# Mutating a nanobody against a bacterial sugar isomerase

The target is bacterial TDP-4-oxo-6-deoxy-alpha-D-glucose-3,4-oxoisomerase.

Target sequence: MRGGHAFKEQREFIVALSGSFNVFVDDGIHKQSFSLNRSYYGLYIPCGLWRQMENFSTNALALVLSSTKFIESDYIRDYNAFLKYRREYEKQHI

Starting nanobody, numbered sequentially along the chain: QVQLQESGGGLVQAGGSLRLSCAASGRTFSLDKMAWFRQTPGKEREFVAAIYWKVDSLLYADSVKGRLTISRGNAKNTVSLQMNVLKPDDTAVYYCAARDEPFSLRMKYWGQGTQVTVSS

Co-folded model of the target and the binder:
Amino acid sequence: MRGGHAFKEQREFIVALSGSFNVFVDDGIHKQSFSLNRSYYGLYIPCGLWRQMENFSTNALALVLSSTKFIESDYIRDYNAFLKYRREYEKQHI
Amino acid sequence: QVQLQESGGGLVQAGGSLRLSCAASGRTFSLDKMAWFRQTPGKEREFVAAIYWKVDSLLYADSVKGRLTISRGNAKNTVSLQMNVLKPDDTAVYYCAARDEPFSLRMKYWGQGTQVTVSS
């Protein structure tokens, strides 16, 4: 899979409604993959965190709940732009 | 619970050096990032430097690069800020901060601060 992204302000909650998949998260320094394979728990993704979904099973169905409506200017779709954004926030966000 | 205690502040002449220390106590094995911030009256806290504990990576504000050095201290769970070629503009209260959650932007634990005053 391709099409990872981060949001400047939007937050997400991701649940596997059926099947399974992994959610890869990246804060520009640490990386981790979470396996979602049950419908009774999910993964909270704060803003400023790069994430992508991968390793979908044949019957996988993901539900993504978002804190805001679609706002194109809130997306960071380029990984290098994300790294620059995150590093500046690590310096200035308190 | 993590508690942070800064030390090493004081008065120093411009061009001089000072070494700050921050000791972390409590549930410290989960710490991810430790950082120094500073604040002058009437301004917001300003980032100075950070060390990412588990990946041994460093980050500096542009304004202090080359003069200030963050490193692990001699004692366990301690970080230091070596401050060289100090300028009056470096006068501030210096705060130690720590985070135990990677993937988050916010620092969770804060010390009480130590005053650094650089006279001309």

All effects on binding are inferred from computed models of the complex, so neither structures nor outcomes are measured.

## CDR contacts with the target's loop and helix

Step 1 makes Y52I, F103L and L105E in the binder. Y52, in CDR2, lies against target I29 and E90 and hydrogen-bonds to the latter. In CDR3, F103 covers target V25, D27, H30, Q32 and L49, while L105 meets target R86, Y89 and H93. Predicted affinity falls, so the starting design remains the template for further mutation. The variant has no reliable pose. Lost aromatic packing may be responsible, but the mutations cannot be judged separately.

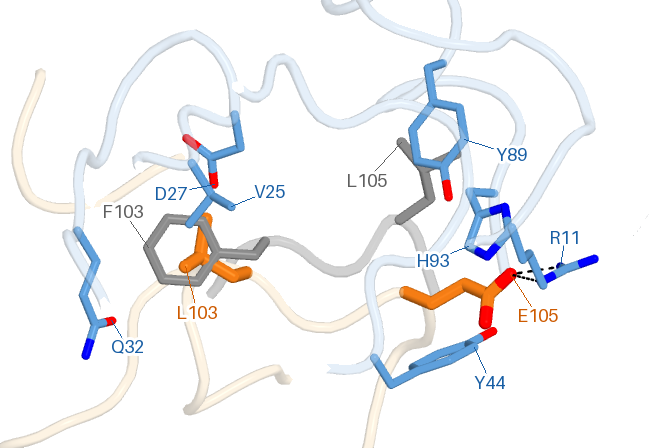
F103L and L105E near target V25, D27, Y89 and H93, with old side chains gray, new ones orange and target residues blue. Throughout, dashed lines are the polar contacts of just the one model drawn; some don't hold up in repeat predictions, and the text doesn't count them.

Step 2 combines D32S, W53P and L59M. Binder D32 hydrogen-bonds to target H30, binder W53 has no consistent partner, and binder L59 rests on target E90 and K91. The variant is predicted to bind better and becomes the template. Its S32 only grazes target H30, while M59 adds target R87, perhaps because flexible methionine fits along the helix. Elsewhere, binder M107 reaches target I94, Y52 loses its packing against target E90, and F103 loses a backbone hydrogen bond to target D27. No single mutation can take the credit.

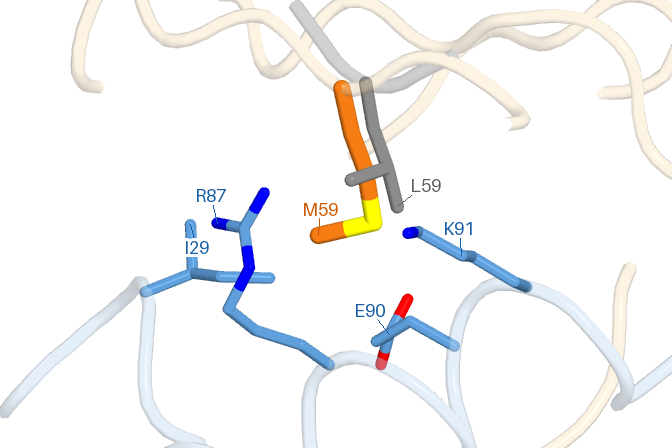
L59M beside target R87, E90 and K91.

Step 3 introduces R99G, P102Y and F103L. Binder R99 forms a salt bridge with target E90, despite the nearby positive charge of target R86. P102 touches target H30, and F103 spans the patch around target V25 and L49. Computed binding goes down sharply, and the template is kept. The model cannot place this variant with confidence; removing a salt bridge while shrinking a broadly packed side chain is a plausible cause.

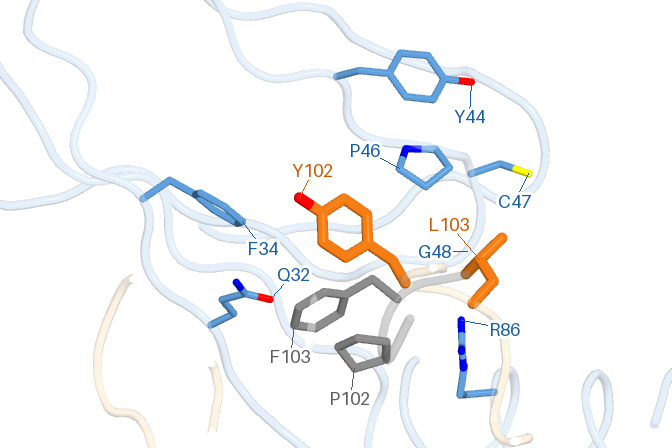
F103L and P102Y with target Q32, F34, Y44 and R86.

Step 4 tries M34I, M59L and L105R. Binder M34 makes no lasting contact, M59 lies along target R87, E90 and K91, and L105 meets target R86, Y89 and H93. Predicted affinity is essentially unchanged, and the template stays. L59 reaches the same residues as methionine, which weakens the case for a special methionine fit in step 2. R105 keeps target Y89 and trades its other packing for a hydrogen bond to target Q92, while binder Y52 regains packing against target E90. Position 105 appears to tolerate a long polar side chain.

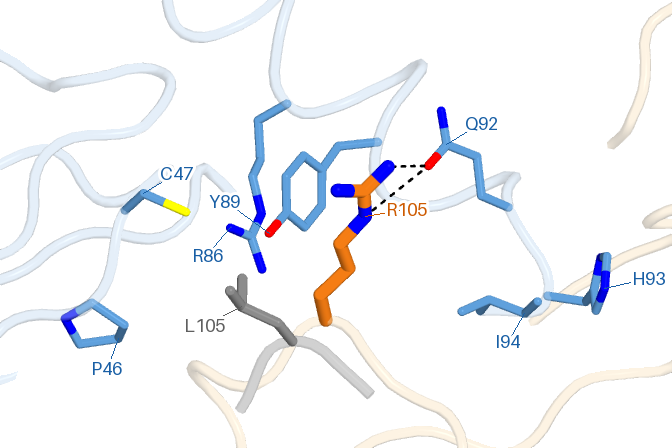
L105R among target R86, Y89, Q92 and H93.

Step 5 makes F103E, L105I and R106P. Binder F103 sits on the patch around target V25 and D27, L105 leans on the target helix, and R106 brushes target H93 and I94. The result is a large predicted loss, and the mutations are dropped. No dependable pose emerges. Glutamate probably suits neither the nonpolar surface nor acidic target D27, and proline may also distort the loop.

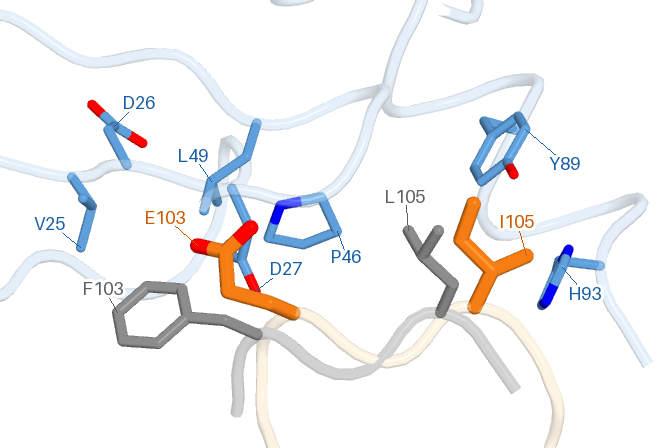
F103E and L105I laid onto the template's pose, with target V25, D27, L49 and Y89.

## Around target H30 and E90

Step 6 brings together S32D, Y52F and M59H. Binder S32 skims target H30, Y52 touches target I29 and hydrogen-bonds to target E90, and M59 lies on the target helix. The variant underperforms by a wide margin in silico and is set aside. Its placement is uncertain. Aspartate at 32 is compatible with the starting pose, so suspicion falls more on the missing tyrosine hydroxyl or the polar ring at 59.

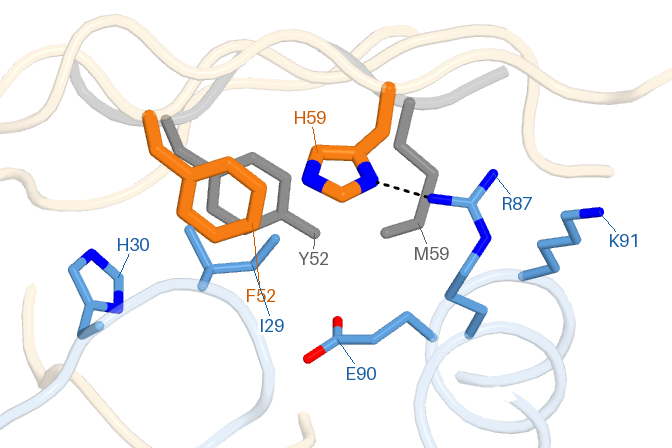
M59H and Y52F near target I29, R87, E90 and K91.

Step 7 tests K33L, P102R and F103Y. Binder K33 holds target E90 through both a salt bridge and a hydrogen bond to its backbone, while P102 and F103 both touch target H30. Predicted affinity falls steeply, leaving the template in place. There is no trustworthy pose to inspect. Leucine cannot supply either of lysine's polar interactions, although the CDR3 mutations may also contribute.

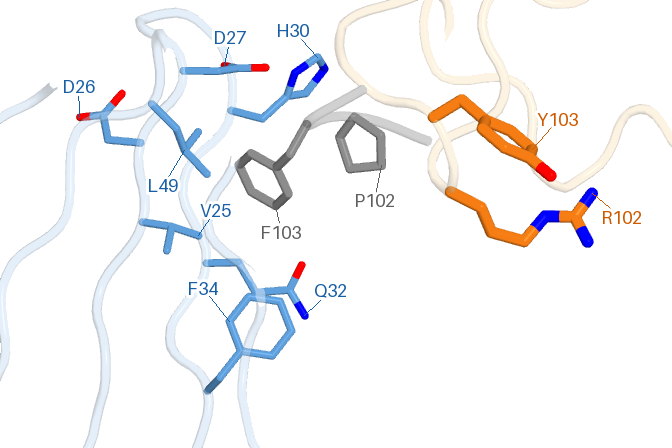
F103Y and P102R superposed on the template's pose, beside target V25, D27, H30 and F34.

Step 8 makes Y52N, P102R and L105N. Binder Y52 links target I29 and E90, P102 rests on target H30, and L105 meets target R86, Y89 and H93. This variant is predicted to bind far worse and is not kept. Its contacts are unresolved, but the short, polar asparagines likely give up packing at both sites.

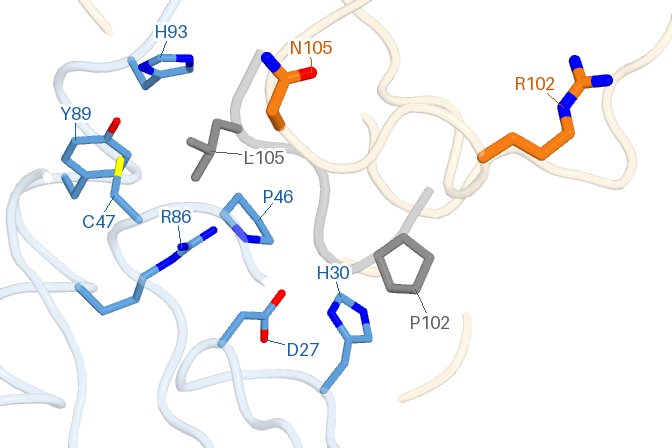
L105N and P102R laid onto the template's pose, with target H30, R86, Y89 and H93.

Step 9 combines S32T, Y52Q and R106V. Binder S32 lightly touches target H30, as R106 does target H93 and I94, whereas Y52 engages target I29 and E90. Computed binding drops a long way, and the template is unchanged. The model settles on no convincing pose. Because the other positions offer so little contact, losing the tyrosine is the likeliest cause, which suggests that hydrogen-bonding ability alone cannot replace it.

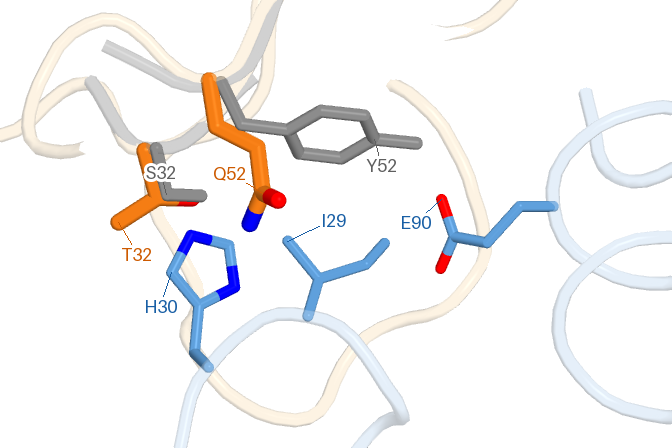
Y52Q and S32T overlaid on the template's pose, near target I29, H30 and E90.

## CDR3 and its surroundings

Step 10 introduces S57K, E101G and L105F. Neither S57 nor E101 of the binder has a steady partner, and L105 still lies against target R86, Y89 and H93. Predicted affinity rises, and this variant becomes the template. F105 keeps target R86 and Y89 and exchanges H93 for C47 and G48, while binder K57 just reaches target I29. Binder Y52 packs against target E90 again. In the framework, F37 and W110 leave target I94, F37 moves to target Q92, and R45 meets target H93. The larger ring may fill its space better, though its effect is not isolated.

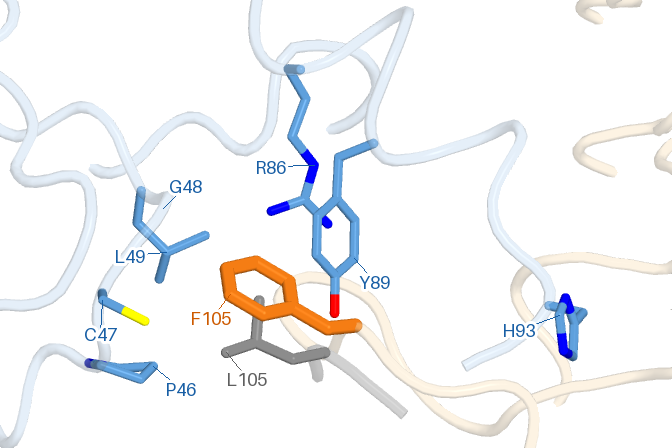
L105F with target C47, G48, R86 and Y89.

Step 11 pairs F103M with S104T. Binder F103 now covers target V25, D26, D27, H30, K31, Q32 and L49, with its backbone hydrogen bond to D27 restored. Binder S104 makes a backbone hydrogen bond to target R86. The pair underperforms in silico and is discarded. T104 preserves its bond, but M103 retains only target V25 and L49, and binder M59 slips off target R87. Hydrophobicity alone seems insufficient at 103, where a flat ring also reaches the polar rim of the patch.

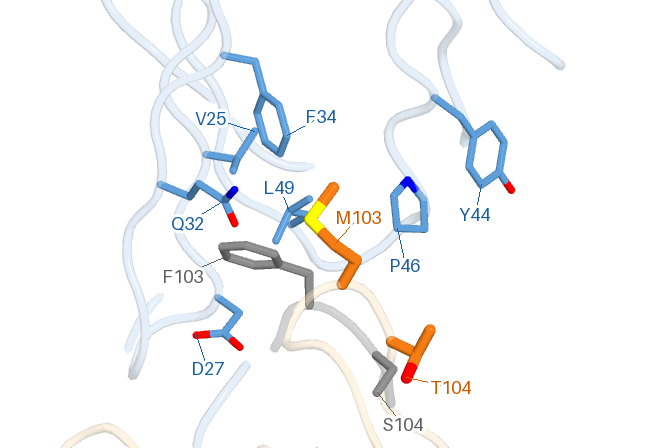
F103M and S104T beside target V25, D27, Q32 and L49.

Step 12 makes D100Y and M107I. Binder D100 has no persistent contact, and M107 only brushes target H93 and I94. A large predicted gain follows, and both mutations enter the template. Neither new side chain touches the target steadily, so their own contacts do not explain it. Elsewhere, binder K33 gains a hydrogen bond to the backbone of target H93, and both K33 and F37 pack against target I94. The framework contacts gained in step 10 disappear, as does the F103 backbone bond. An indirect change in CDR3 shape or charge is one possible reason.

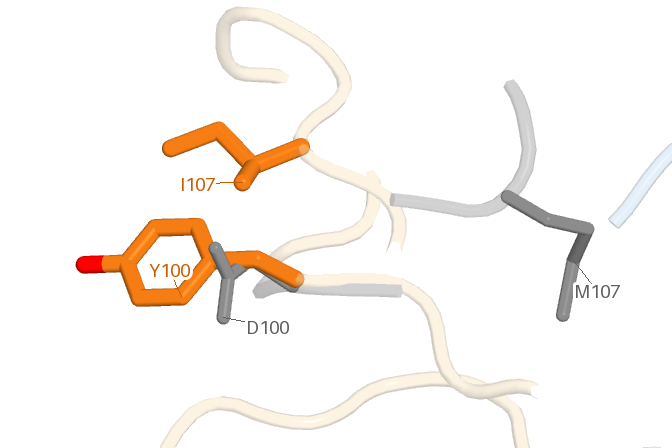
M107I and D100Y, with the old binder laid onto the new pose and no target residue near enough to draw.

## CDR2 beside target I29 and H30

Step 13 tries S32Q, Y52E and V55I. Binder S32 grazes target H30, V55 packs against that histidine, and Y52 holds target I29 and E90. Computed binding goes down heavily, so the template stands. Binder Q32 finds no stable partner, I55 shifts to target I29, and M59 loses target K91. E52 puts a negative charge beside target E90, probably turning a hydrogen bond into a repulsion.

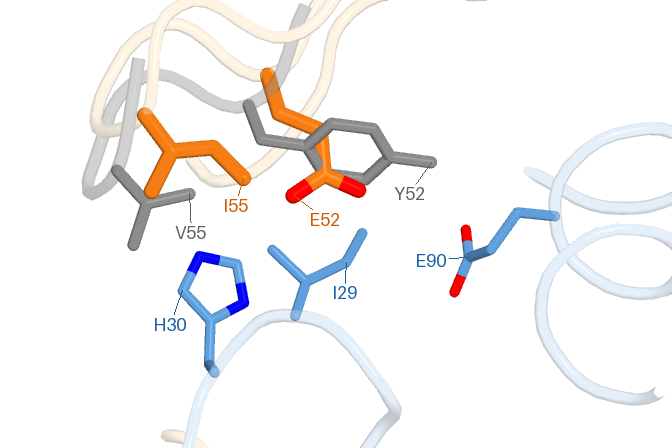
Y52E and V55I near target I29, H30 and E90.

Step 14 combines Y52V, F103Y and R106G. Binder Y52 bridges target I29 and E90, F103 covers a patch that now includes target F34, and R106 has no regular contact. The variant is predicted to bind much worse and is not carried forward. V52 keeps only target I29. Y103 hydrogen-bonds to the backbone of target K31 and Q32 but leaves target V25, D26, F34 and L49. Binder V55 and M59 lose target H30 and K91, respectively. Binder S104 gains a hydrogen bond to target R86 and F105 reaches target L49, apparently too little to offset the lost packing and E90 bond.

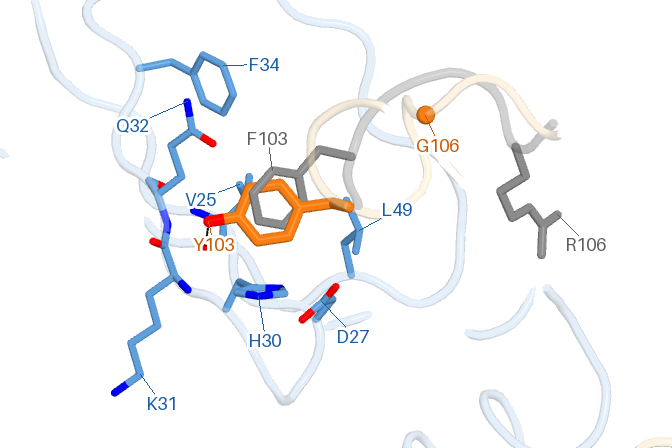
F103Y and R106G with target V25, K31, Q32, F34 and L49.

Step 15 pairs V55L with R106P. Binder V55 rests on target H30, while R106 lacks a steady partner. Predicted affinity falls, and the template is retained. L55 touches both target I29 and H30, and P106 makes no lasting contact. Binder S104 picks up target Y44, but F103 loses target L49. Proline may be bending CDR3 out of its favored fit, though the larger leucine could also matter.

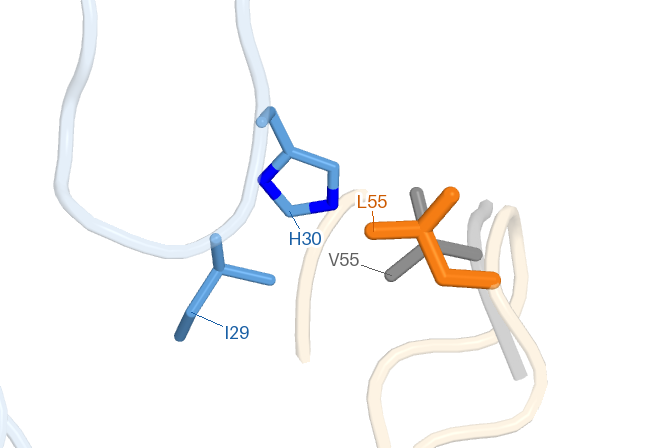
V55L beside target I29 and H30.

## The target's C-terminal residues

Step 16 makes K33E and A97L. Binder K33 forms a salt bridge with target E90, hydrogen-bonds to the backbone of target E90 and H93, and joins binder A97 against target I94. The predicted loss is large, and neither mutation is kept. No reliable pose is found. Charge reversal likely repels target E90, and leucine may crowd target I94.

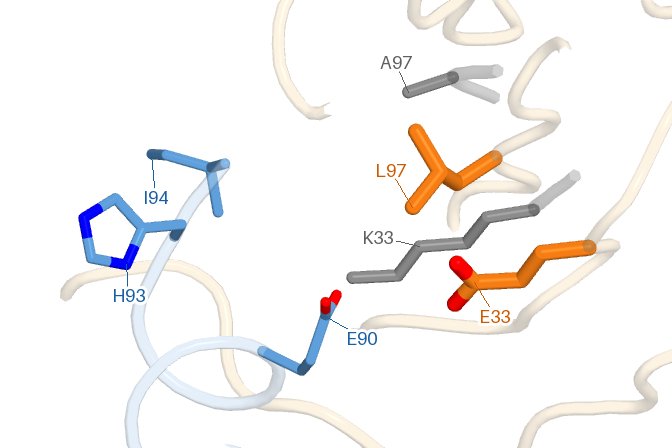
K33E and A97L with target E90, H93 and I94.

## What the target wants from a binder

The best design is the template from step 12, which is predicted to bind far better than the start. It carries D32S, W53P, S57K, L59M, D100Y, E101G, L105F and M107I.

Final sequence: QVQLQESGGGLVQAGGSLRLSCAASGRTFSLSKMAWFRQTPGKEREFVAAIYPKVDKLMYADSVKGRLTISRGNAKNTVSLQMNVLKPDDTAVYYCAARYGPFSFRIKYWGQGTQVTVSS

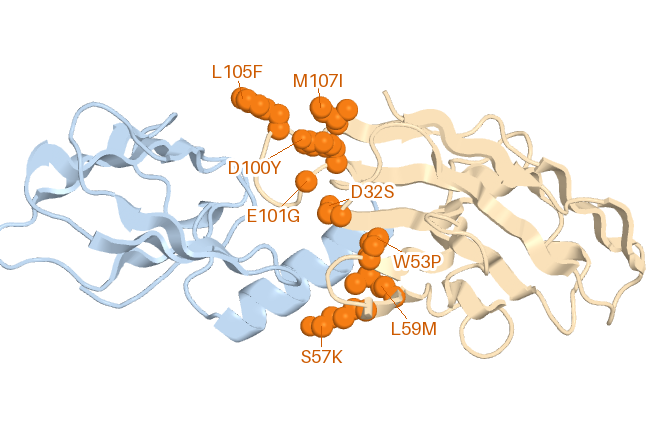
The whole final complex, with the target pale blue, the binder pale orange and side chains that differ from the start as orange spheres.

The predictions favor surrounding target E90 with positive charges at binder positions 33 and 99 and a tyrosine at 52, whose ring also meets target I29. They favor phenylalanine at 103 to cover target V25, F34, L49 and the polar rim. Every variant that alters one of these positions underperforms in silico, although each carries other mutations too.

Supporting contacts come from binder V55 on target H30, binder F47 and M59 on target K91, and binder F37, A97, K108 and W110 around target I94. Leucine also appears acceptable at 59. Position 105 is more permissive: phenylalanine accompanies a predicted gain but is not among the final model's main contacts.

The predictions disfavor acidic residues facing target E90, smaller or more polar replacements for binder F103 and, less certainly, proline at 106. They favor keeping the central contacts intact while varying nearby positions such as 100 and 107, where computed binding can improve without the new side chains touching the target.